Q: The target is a DUF305 domain-containing protein from Streptosporangiales.

Target sequence: MAGLSLLLAAACAPPDDGPPVNAEDVMFVQMMVQHHRQGIEIAKLGAARATDPELKTLTAAIESTQQSEVEMMLRWLHSWDQPLTPAKDAHDHHGGMPETDVKQIQALKRSRNFEYDLCNLLIAHQDDAVQMAAAEVSGGANPEVQKWAAQVQTSRKGQIDLMMELIKK

Starting nanobody: EVQLVESGGGLVQPGGSLTLSCAASGFTFSDFVMAWYRQAPGKKRELVAGVDAKGGTNYMDSVKGRFTISRDNAKNSVYLQMNSLRAEDTAVYYCAALGIIGVFKLYWGQGTLVTVSS

Predicted complex (target, then binder):
């Protein structure tokens, strides 16, 4: 088993020519992982319970795509040798992390107006993602993460527009 | 690059049937939610049917029991079987793919015209 231990312990020097990564990149990705896990919970409820076929289809797509994005973000954190969750003090640096309250998700489960409440909760949740992504675009250092964050802004605004149209039904 | 190519549209009499096909390329087809939308003249585009990655299906109320969406992941294709066609089904039908290549996006095909007329 020398090859396994040697590859992990002895051969690992940080590459000097890796893409830059700053504290904003790390915090953004760590916070987005947590934010996404809440979004997946909300989307699962929509995919299971919505009766409007467009809303059911949209929430199924949100669930599956955000699952894939979490996997990508965890690979980034691993490649940077960073923790999967932010440090407690790092949350205070950003004035607290925007996230959906667990109580809001529980209230949704009991809602008498499920589809309206689902759309509003998802709209707010995706708007938080747009704001987090804007901060990464302006303050990050990693080109791949900044490019993805810019794409997140466009994608989540498109999802918000679709859900706002569904509310008007 | 993502490509969605619809086929199978045409002119059909009321009560007739058509099968629409959509061939997809440029993404991992089995991971995407696939859908058919339609747009009649002077109307906004509306979802007709969707099929998720697990095979779950959804339909607009006016087509339930008449239309069937299906996917064949081995052929990277989605189908819409349309039976008991009515004049109000006349529209351009669009294949749509919802999923991620880098970022979540809704992708559209070019559309195929279905005309239901005597």
């Amino acid at each position: 088993m020398a090859g396994l231990s040697l590859l992990l312990a002895a051969a690992c020097a940080p590459p000097d020519d890796g893409p830059p990564v700053n504290a904003e990149d790390v915090m953004f990705v760590q916070m987005m992982v947590q934010h996404h896990r809440q979004g997946i919970e909300i989307a699962k409820l929509g995919a299971a319970r919505a009766t409007d076929p467009e809303l059911k289809t949209l929430t199924a797509a949100i669930e599956s795509t955000q699952q894939s994005e979490v996997e990508m973000m965890l690979r980034w954190l691993h490649s940077w040798d960073q923790p999967l969750t932010p440090a407690k003090d790092a949350h205070d640096h950003h004035g607290g992390m925007p996230e959906t309250d667990v109580k809001q998700i529980q209230a949704l489960k009991r809602s008498r107006n499920f589809e309206y409440d689902l759309c509003n909760l998802l709209i707010a949740h995706q708007d938080d993602a747009v704001q987090m992504a804007a901060a990464e675009v302006s303050g990050g250092a990693n080109p791949e993460v900044q490019k993805w964050a810019a794409q997140v802004q466009t994608s989540r605004k498109g999802q918000i527009d679709l859900m706002m149209e569904l509310i008007k039904k | 690059e993502v490509q969605l190519v619809e086929s199978g549209g045409g002119l059909v009499q009321p009560g007739g049937s058509l099968t629409l096909s959509c061939a997809a390329s440029g993404f991992t087809f089995s991971d995407f939610v696939m859908a058919w939308y339609r747009q009649a003249p002077g109307k906004k585009r509306e979802l007709v049917a969707g099929v998720d990655a697990k095979g779950g299906t959804n339909y607009m109320d006016s087509v339930k029991g008449r239309f069937t969406i299906s996917r064949d992941n081995a052929k990277n294709s989605v189908y819409l079987q349309m039976n008991s066609l009515r004049a109000e089904d006349t529209a351009v039908y669009y294949c749509a793919a919802l999923g991620i290549i880098g970022v979540f996006k809704l992708y559209w095909g070019q559309g195929t015209l279905v005309t239901v007329s005597s």

A: Every structure and outcome here is a computed prediction, not a measurement.

Q: What does D52->W do in the binder's CDR2?

A: It is predicted to be damaging. The aspartate only grazes target A60, and with tryptophan the binder cannot be placed reliably. The large ring may not fit so close to the helix.

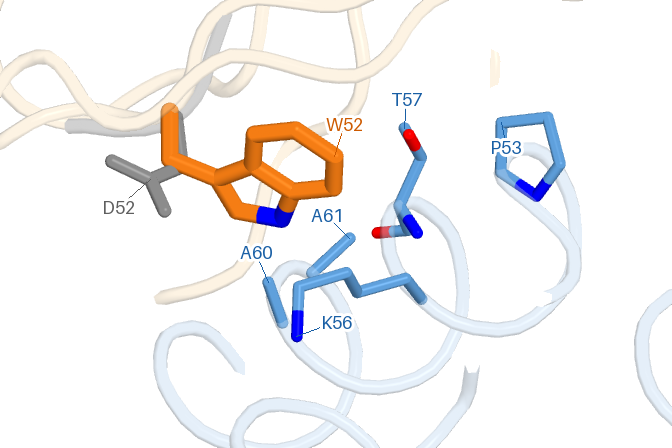
D52->W is overlaid on the incumbent's pose near target T57, A60 and A61, with the old side chain gray, the new one orange and target residues blue. These views use one predicted model apiece and draw its polar contacts as dashes; the text follows the consensus of the predictions, so the two can differ.

Q: And G99->D in CDR3?

A: This mutant is inferior by the score. Glycine lightly brushes target T65, while the aspartate version has no dependable binding mode. The loop may need glycine's flexibility or lack room for a charged side chain.

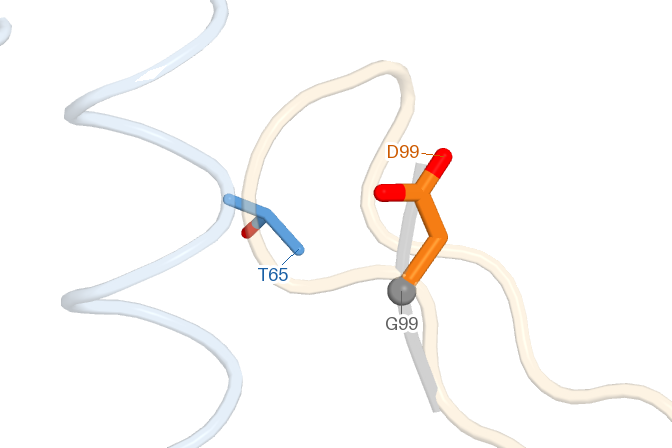
G99->D is overlaid on the incumbent's pose beside target T65.

Q: How does V33->M + F104->H fare?

A: The pair is expected to reduce affinity. V33 in CDR1 rests against target A61. F104 in CDR3 contacts target L58, A61, T65 and Q159, with a backbone hydrogen bond to S155. The mutant's placement is uncertain. Histidine may be too polar or methionine too long, but their effects cannot be separated.

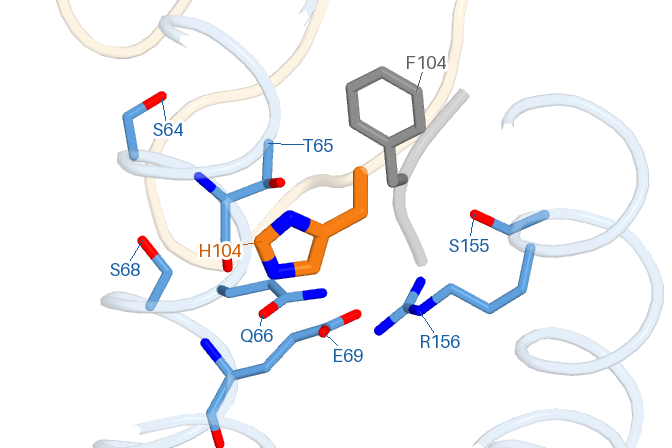
F104->H is overlaid on the incumbent's pose near target T65, E69 and S155.

Q: What about D52->N?

A: It scores below the incumbent. Asparagine keeps roughly the same shape and removes the charge, yet no convincing complex emerges. Aspartate's marginal contact with target A60 does not explain that loss.

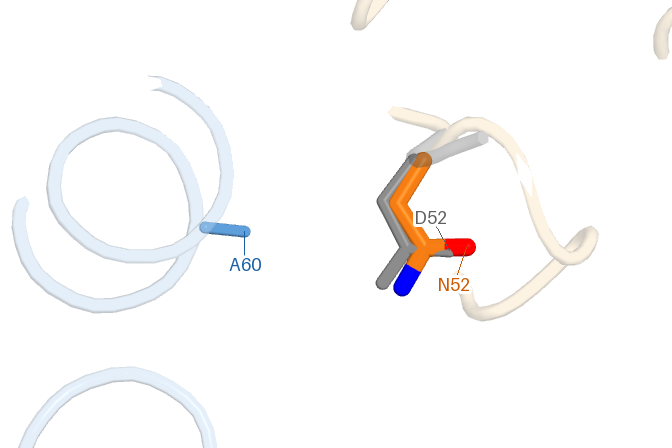
D52->N is overlaid on the incumbent's pose beside target A60.

Q: What happens with F104->T?

A: Affinity is expected to fall. Phenylalanine spans the target helices carrying L58 and Q159, and threonine leaves the binding geometry unresolved. A short, polar side chain probably cannot fill that space.

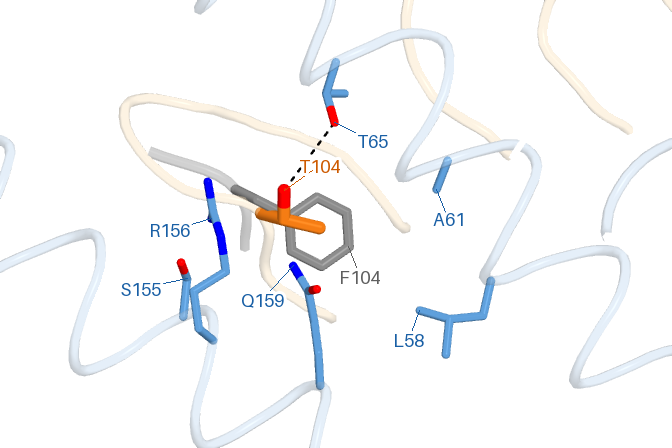
F104->T is shown with target L58, A61, T65 and Q159.

Q: And N58->G in CDR2?

A: That mutation is predicted to be damaging. Asparagine lies against target P53 and K56 and hydrogen-bonds to T57. Glycine has no side chain to offer them, which may be why the mutant lacks a clear docking position.

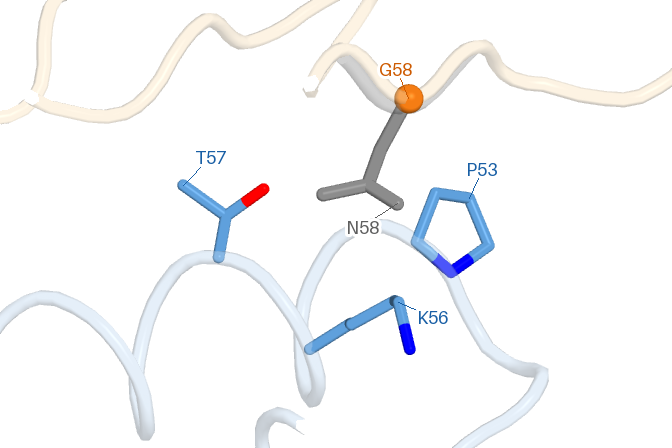
N58->G is overlaid on the incumbent's pose near target P53, K56 and T57.

Q: How does N58->T + I100->S compare?

A: By the score, it is inferior. It alters both the asparagine bonded to target T57 and the CDR3 isoleucine lying against target T65 and E69. No trustworthy arrangement shows what replaces those contacts. A lost hydrogen bond or reduced nonpolar surface could be responsible.

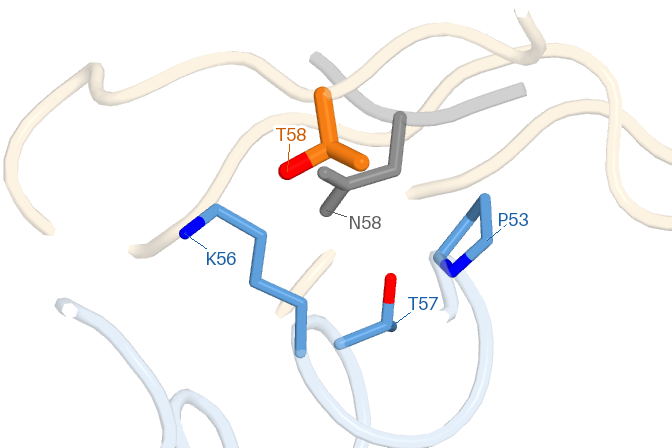
N58->T is shown with target P53, K56 and T57.

Q: What comes of D31->H + F104->I?

A: Weaker binding is predicted. D31 in CDR1 only skims target S64, whereas F104 is central to the interface, and the mutant has no reliable placement. Losing the aromatic ring is a plausible cause, although the histidine could contribute.

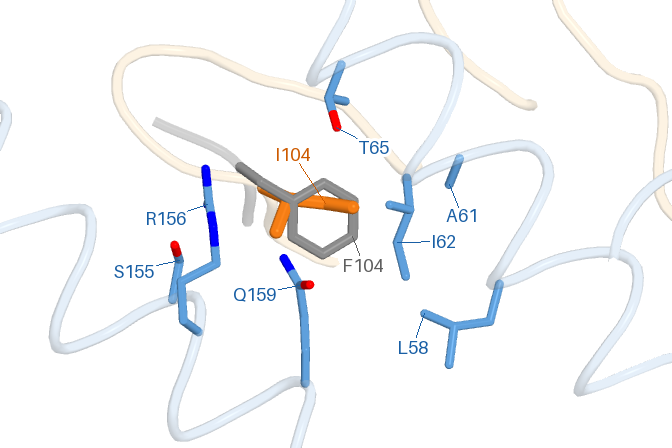
F104->I is shown with target L58, A61, I62 and Q159.

Q: And V103->Q in CDR3?

A: It ranks below the incumbent. Valine sits against target Q151, while glutamine's contacts cannot be assigned with confidence. Its longer, more flexible side chain may suit this part of the loop poorly.

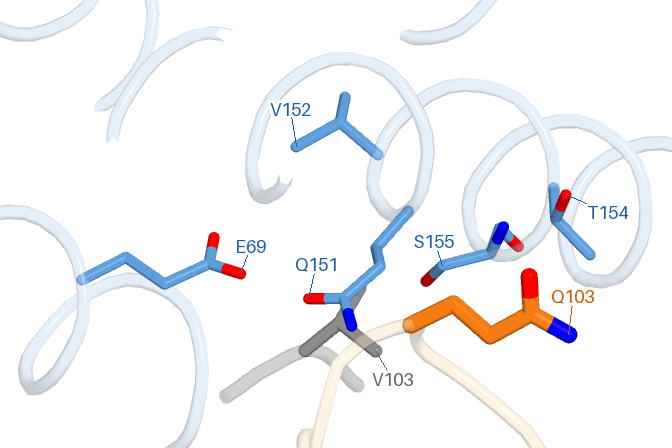
V103->Q is overlaid on the incumbent's pose near target Q151, T154 and S155.

Q: What does N58->S + F104->Y do?

A: The combination is predicted to be damaging, and its binding mode is unclear. Serine may not reproduce asparagine's bond to target T57, while tyrosine adds a hydroxyl to a ring that lies against nonpolar target L58 and A61. Either could be costly.

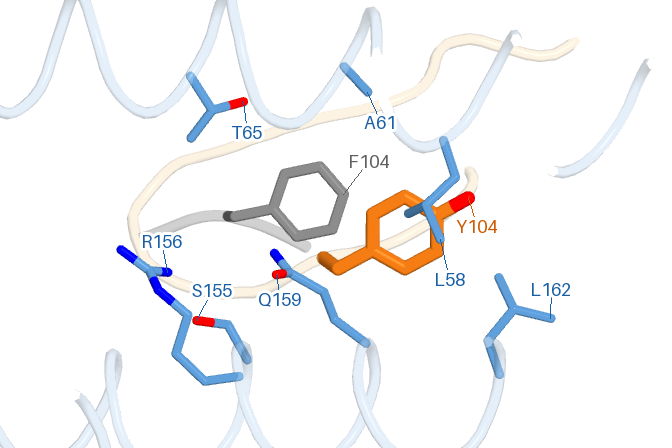
F104->Y is shown with target L58, A61, Q159 and L162.

Q: How about L106->W in CDR3?

A: It is far superior by the score and becomes the incumbent. Leucine has no consistent target contact, but tryptophan reaches target T57. Binder F104 also gains contact with target I62, while framework L47 loses its contact with target T57. The larger ring seems to fill unused space and adjust how the binder sits.

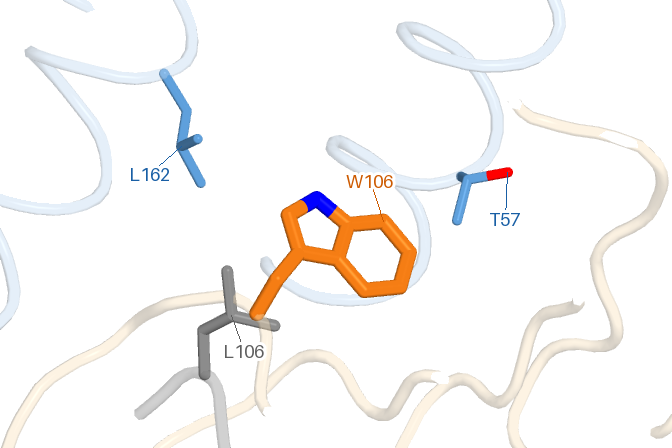
L106->W is shown with target T57 and L162.

Q: With W106 carried forward, what does N58->D + G102->D do?

A: It is expected to reduce affinity sharply. N58 contacts target K56 and bonds to T57, and G102 in CDR3 grazes target Q151 and T154. With both aspartates, no credible complex forms in the prediction. Moving either charge away from water could be costly, as could losing glycine's flexibility.

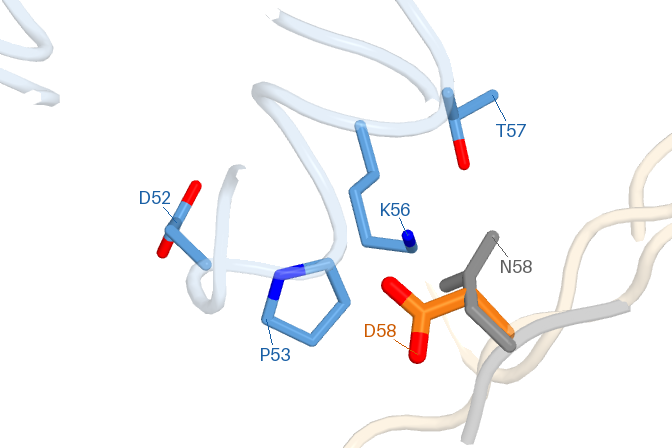
Binder N58->D is shown with the target's D52, P53, K56 and T57.

Q: And D31->T?

A: It is predicted to be tolerated, scoring about the same, so the incumbent keeps D31. Both versions make a backbone hydrogen bond to target S64, which may explain why this side-chain swap matters little.

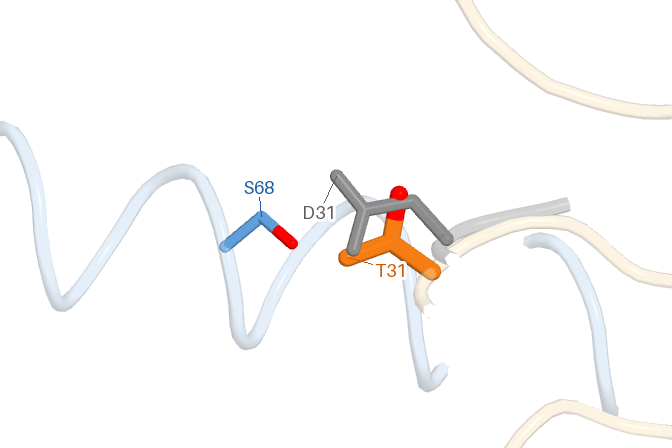
D31->T is shown with target S68.

Q: What about L98->Y in CDR3?

A: This mutant is far inferior by the score. Leucine nestles against target L58 and A61, and tyrosine leaves the binder without a dependable position. That nonpolar patch probably cannot accommodate a larger, rigid ring with a polar tip.

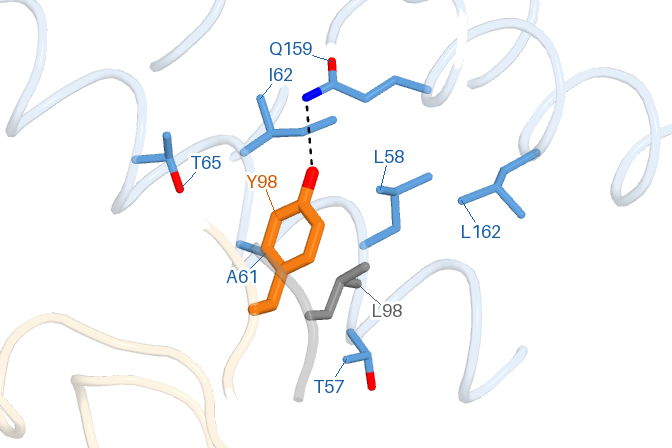
L98->Y is shown with target L58, A61, I62 and T65.

Q: How does V33->Y turn out?

A: It is predicted to be severely damaging. In the incumbent, valine fits against target T57, A60 and A61, while the mutant's contacts are uncertain. Small alanines let the helix approach closely, so tyrosine may wedge the partners apart.

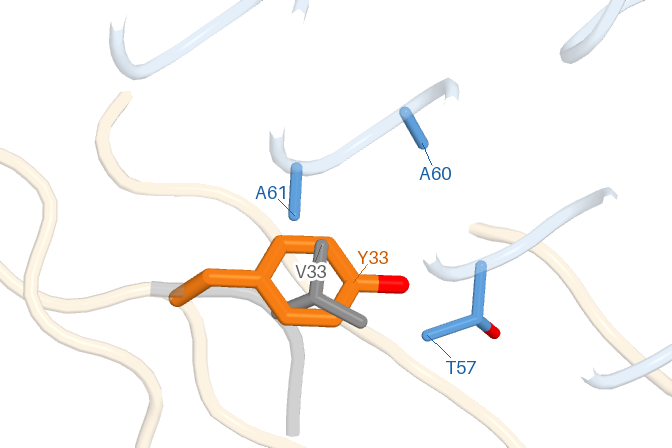
V33->Y is shown with target T57, A60 and A61.

Q: What is the result of K54->R + V103->D?

A: The pair is predicted to be advantageous, and both mutations join the incumbent. In CDR2, lysine's salt bridge to target E63 gives way to arginine's glancing contacts with target S64 and Q67. Valine at 103 rests against target T154, whereas aspartate only skims T154, S155 and G158. Binder I100 also loses its packing against target T65, as does binder W106 against target T57. These mostly diminished contacts do not explain the gain, and neither mutation can be credited alone.

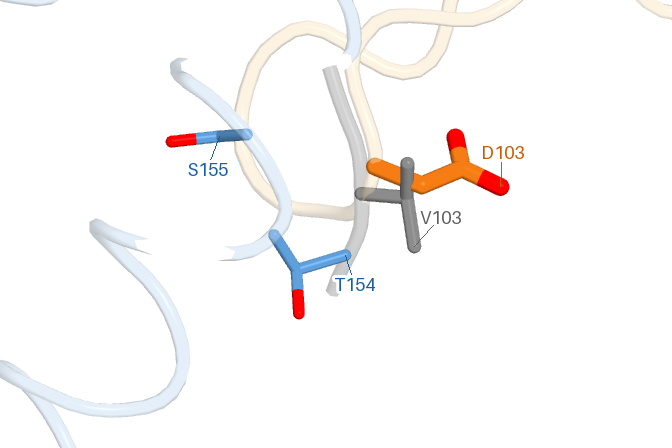
V103->D is shown with target T154 and S155.

Q: On that background, how does N58->I + Y59->R fare?

A: A large drop in affinity is expected. Isoleucine still touches target K56 and T57 but loses asparagine's hydrogen bond to T57. Next door in CDR2, tyrosine brushes target P53, while arginine finds no steady partner. The missing bond is a plausible cause, though the arginine may share the blame.

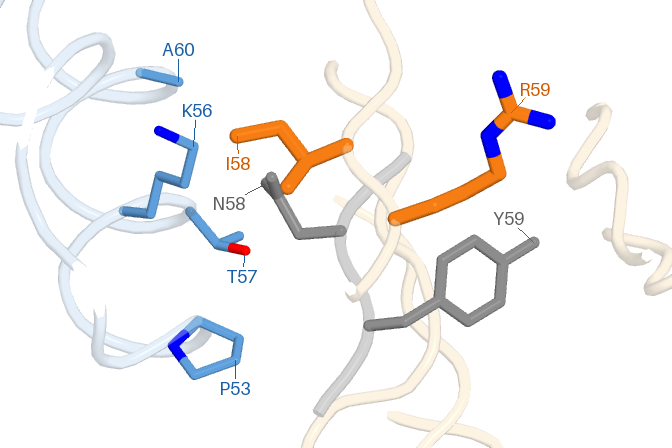
N58->I + Y59->R is shown with target P53, K56, T57 and A60.

Q: And D52->Q?

A: It is expected to enhance affinity and is carried forward. The incumbent's aspartate has no stable target contact. Glutamine hydrogen-bonds to the backbone of target T57 and lies against A60 and A61. It may supply reach that asparagine lacks without tryptophan's bulk, although those mutations are judged on the starting background.

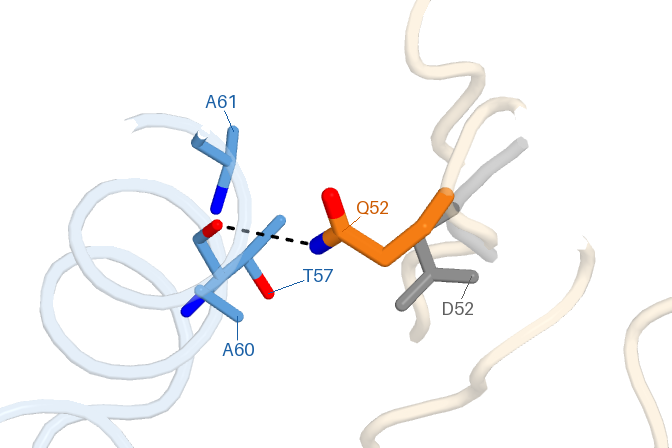
D52->Q is shown with target T57, A60 and A61.

Q: Which design is best overall?

A: The one carrying D52->Q + K54->R + V103->D + L106->W. It is far superior to the start by the score, and its interface is predicted with confidence.

Final sequence: EVQLVESGGGLVQPGGSLTLSCAASGFTFSDFVMAWYRQAPGKKRELVAGVQARGGTNYMDSVKGRFTISRDNAKNSVYLQMNSLRAEDTAVYYCAALGIIGDFKWYWGQGTLVTVSS

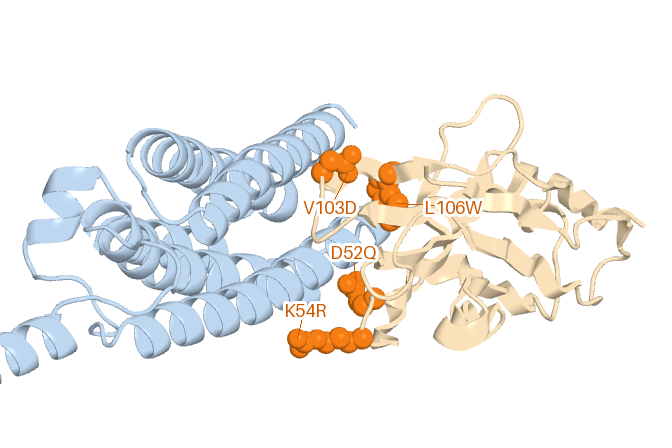
The whole final complex shows the target in pale blue, the binder in pale orange and the side chains that differ from the start as orange spheres.

Q: What does this target want from a binder?

A: The predictions favor a hydrophobic CDR3 patch laid across the target's helices. Binder F104 contacts target I62, S155, G158, Q159 and L162, binder W106 now covers target L58 and L162, and binder L98 also meets target L58. That suggests phenylalanine at 104, a large aromatic at 106 and a medium aliphatic side chain at 98.

Beside this patch, they favor amides that can hydrogen-bond to the helix. Binder Q52 reaches the backbone of target T57, and binder N58 bonds to target T57 and the backbone of P53. The framework contributes too, with Y37 bonding to target E54, L47 lying against target P53, E54 and T57, and M60 touching target P53.

The predictions argue against bulky rings at binder positions 33, 52 and 98, aspartate at 99 and glutamine at 103, while aspartate at 103 is supported only alongside R54. Every mutant replacing N58 or F104 scores lower, although most also carry another mutation, so the predictions favor keeping both.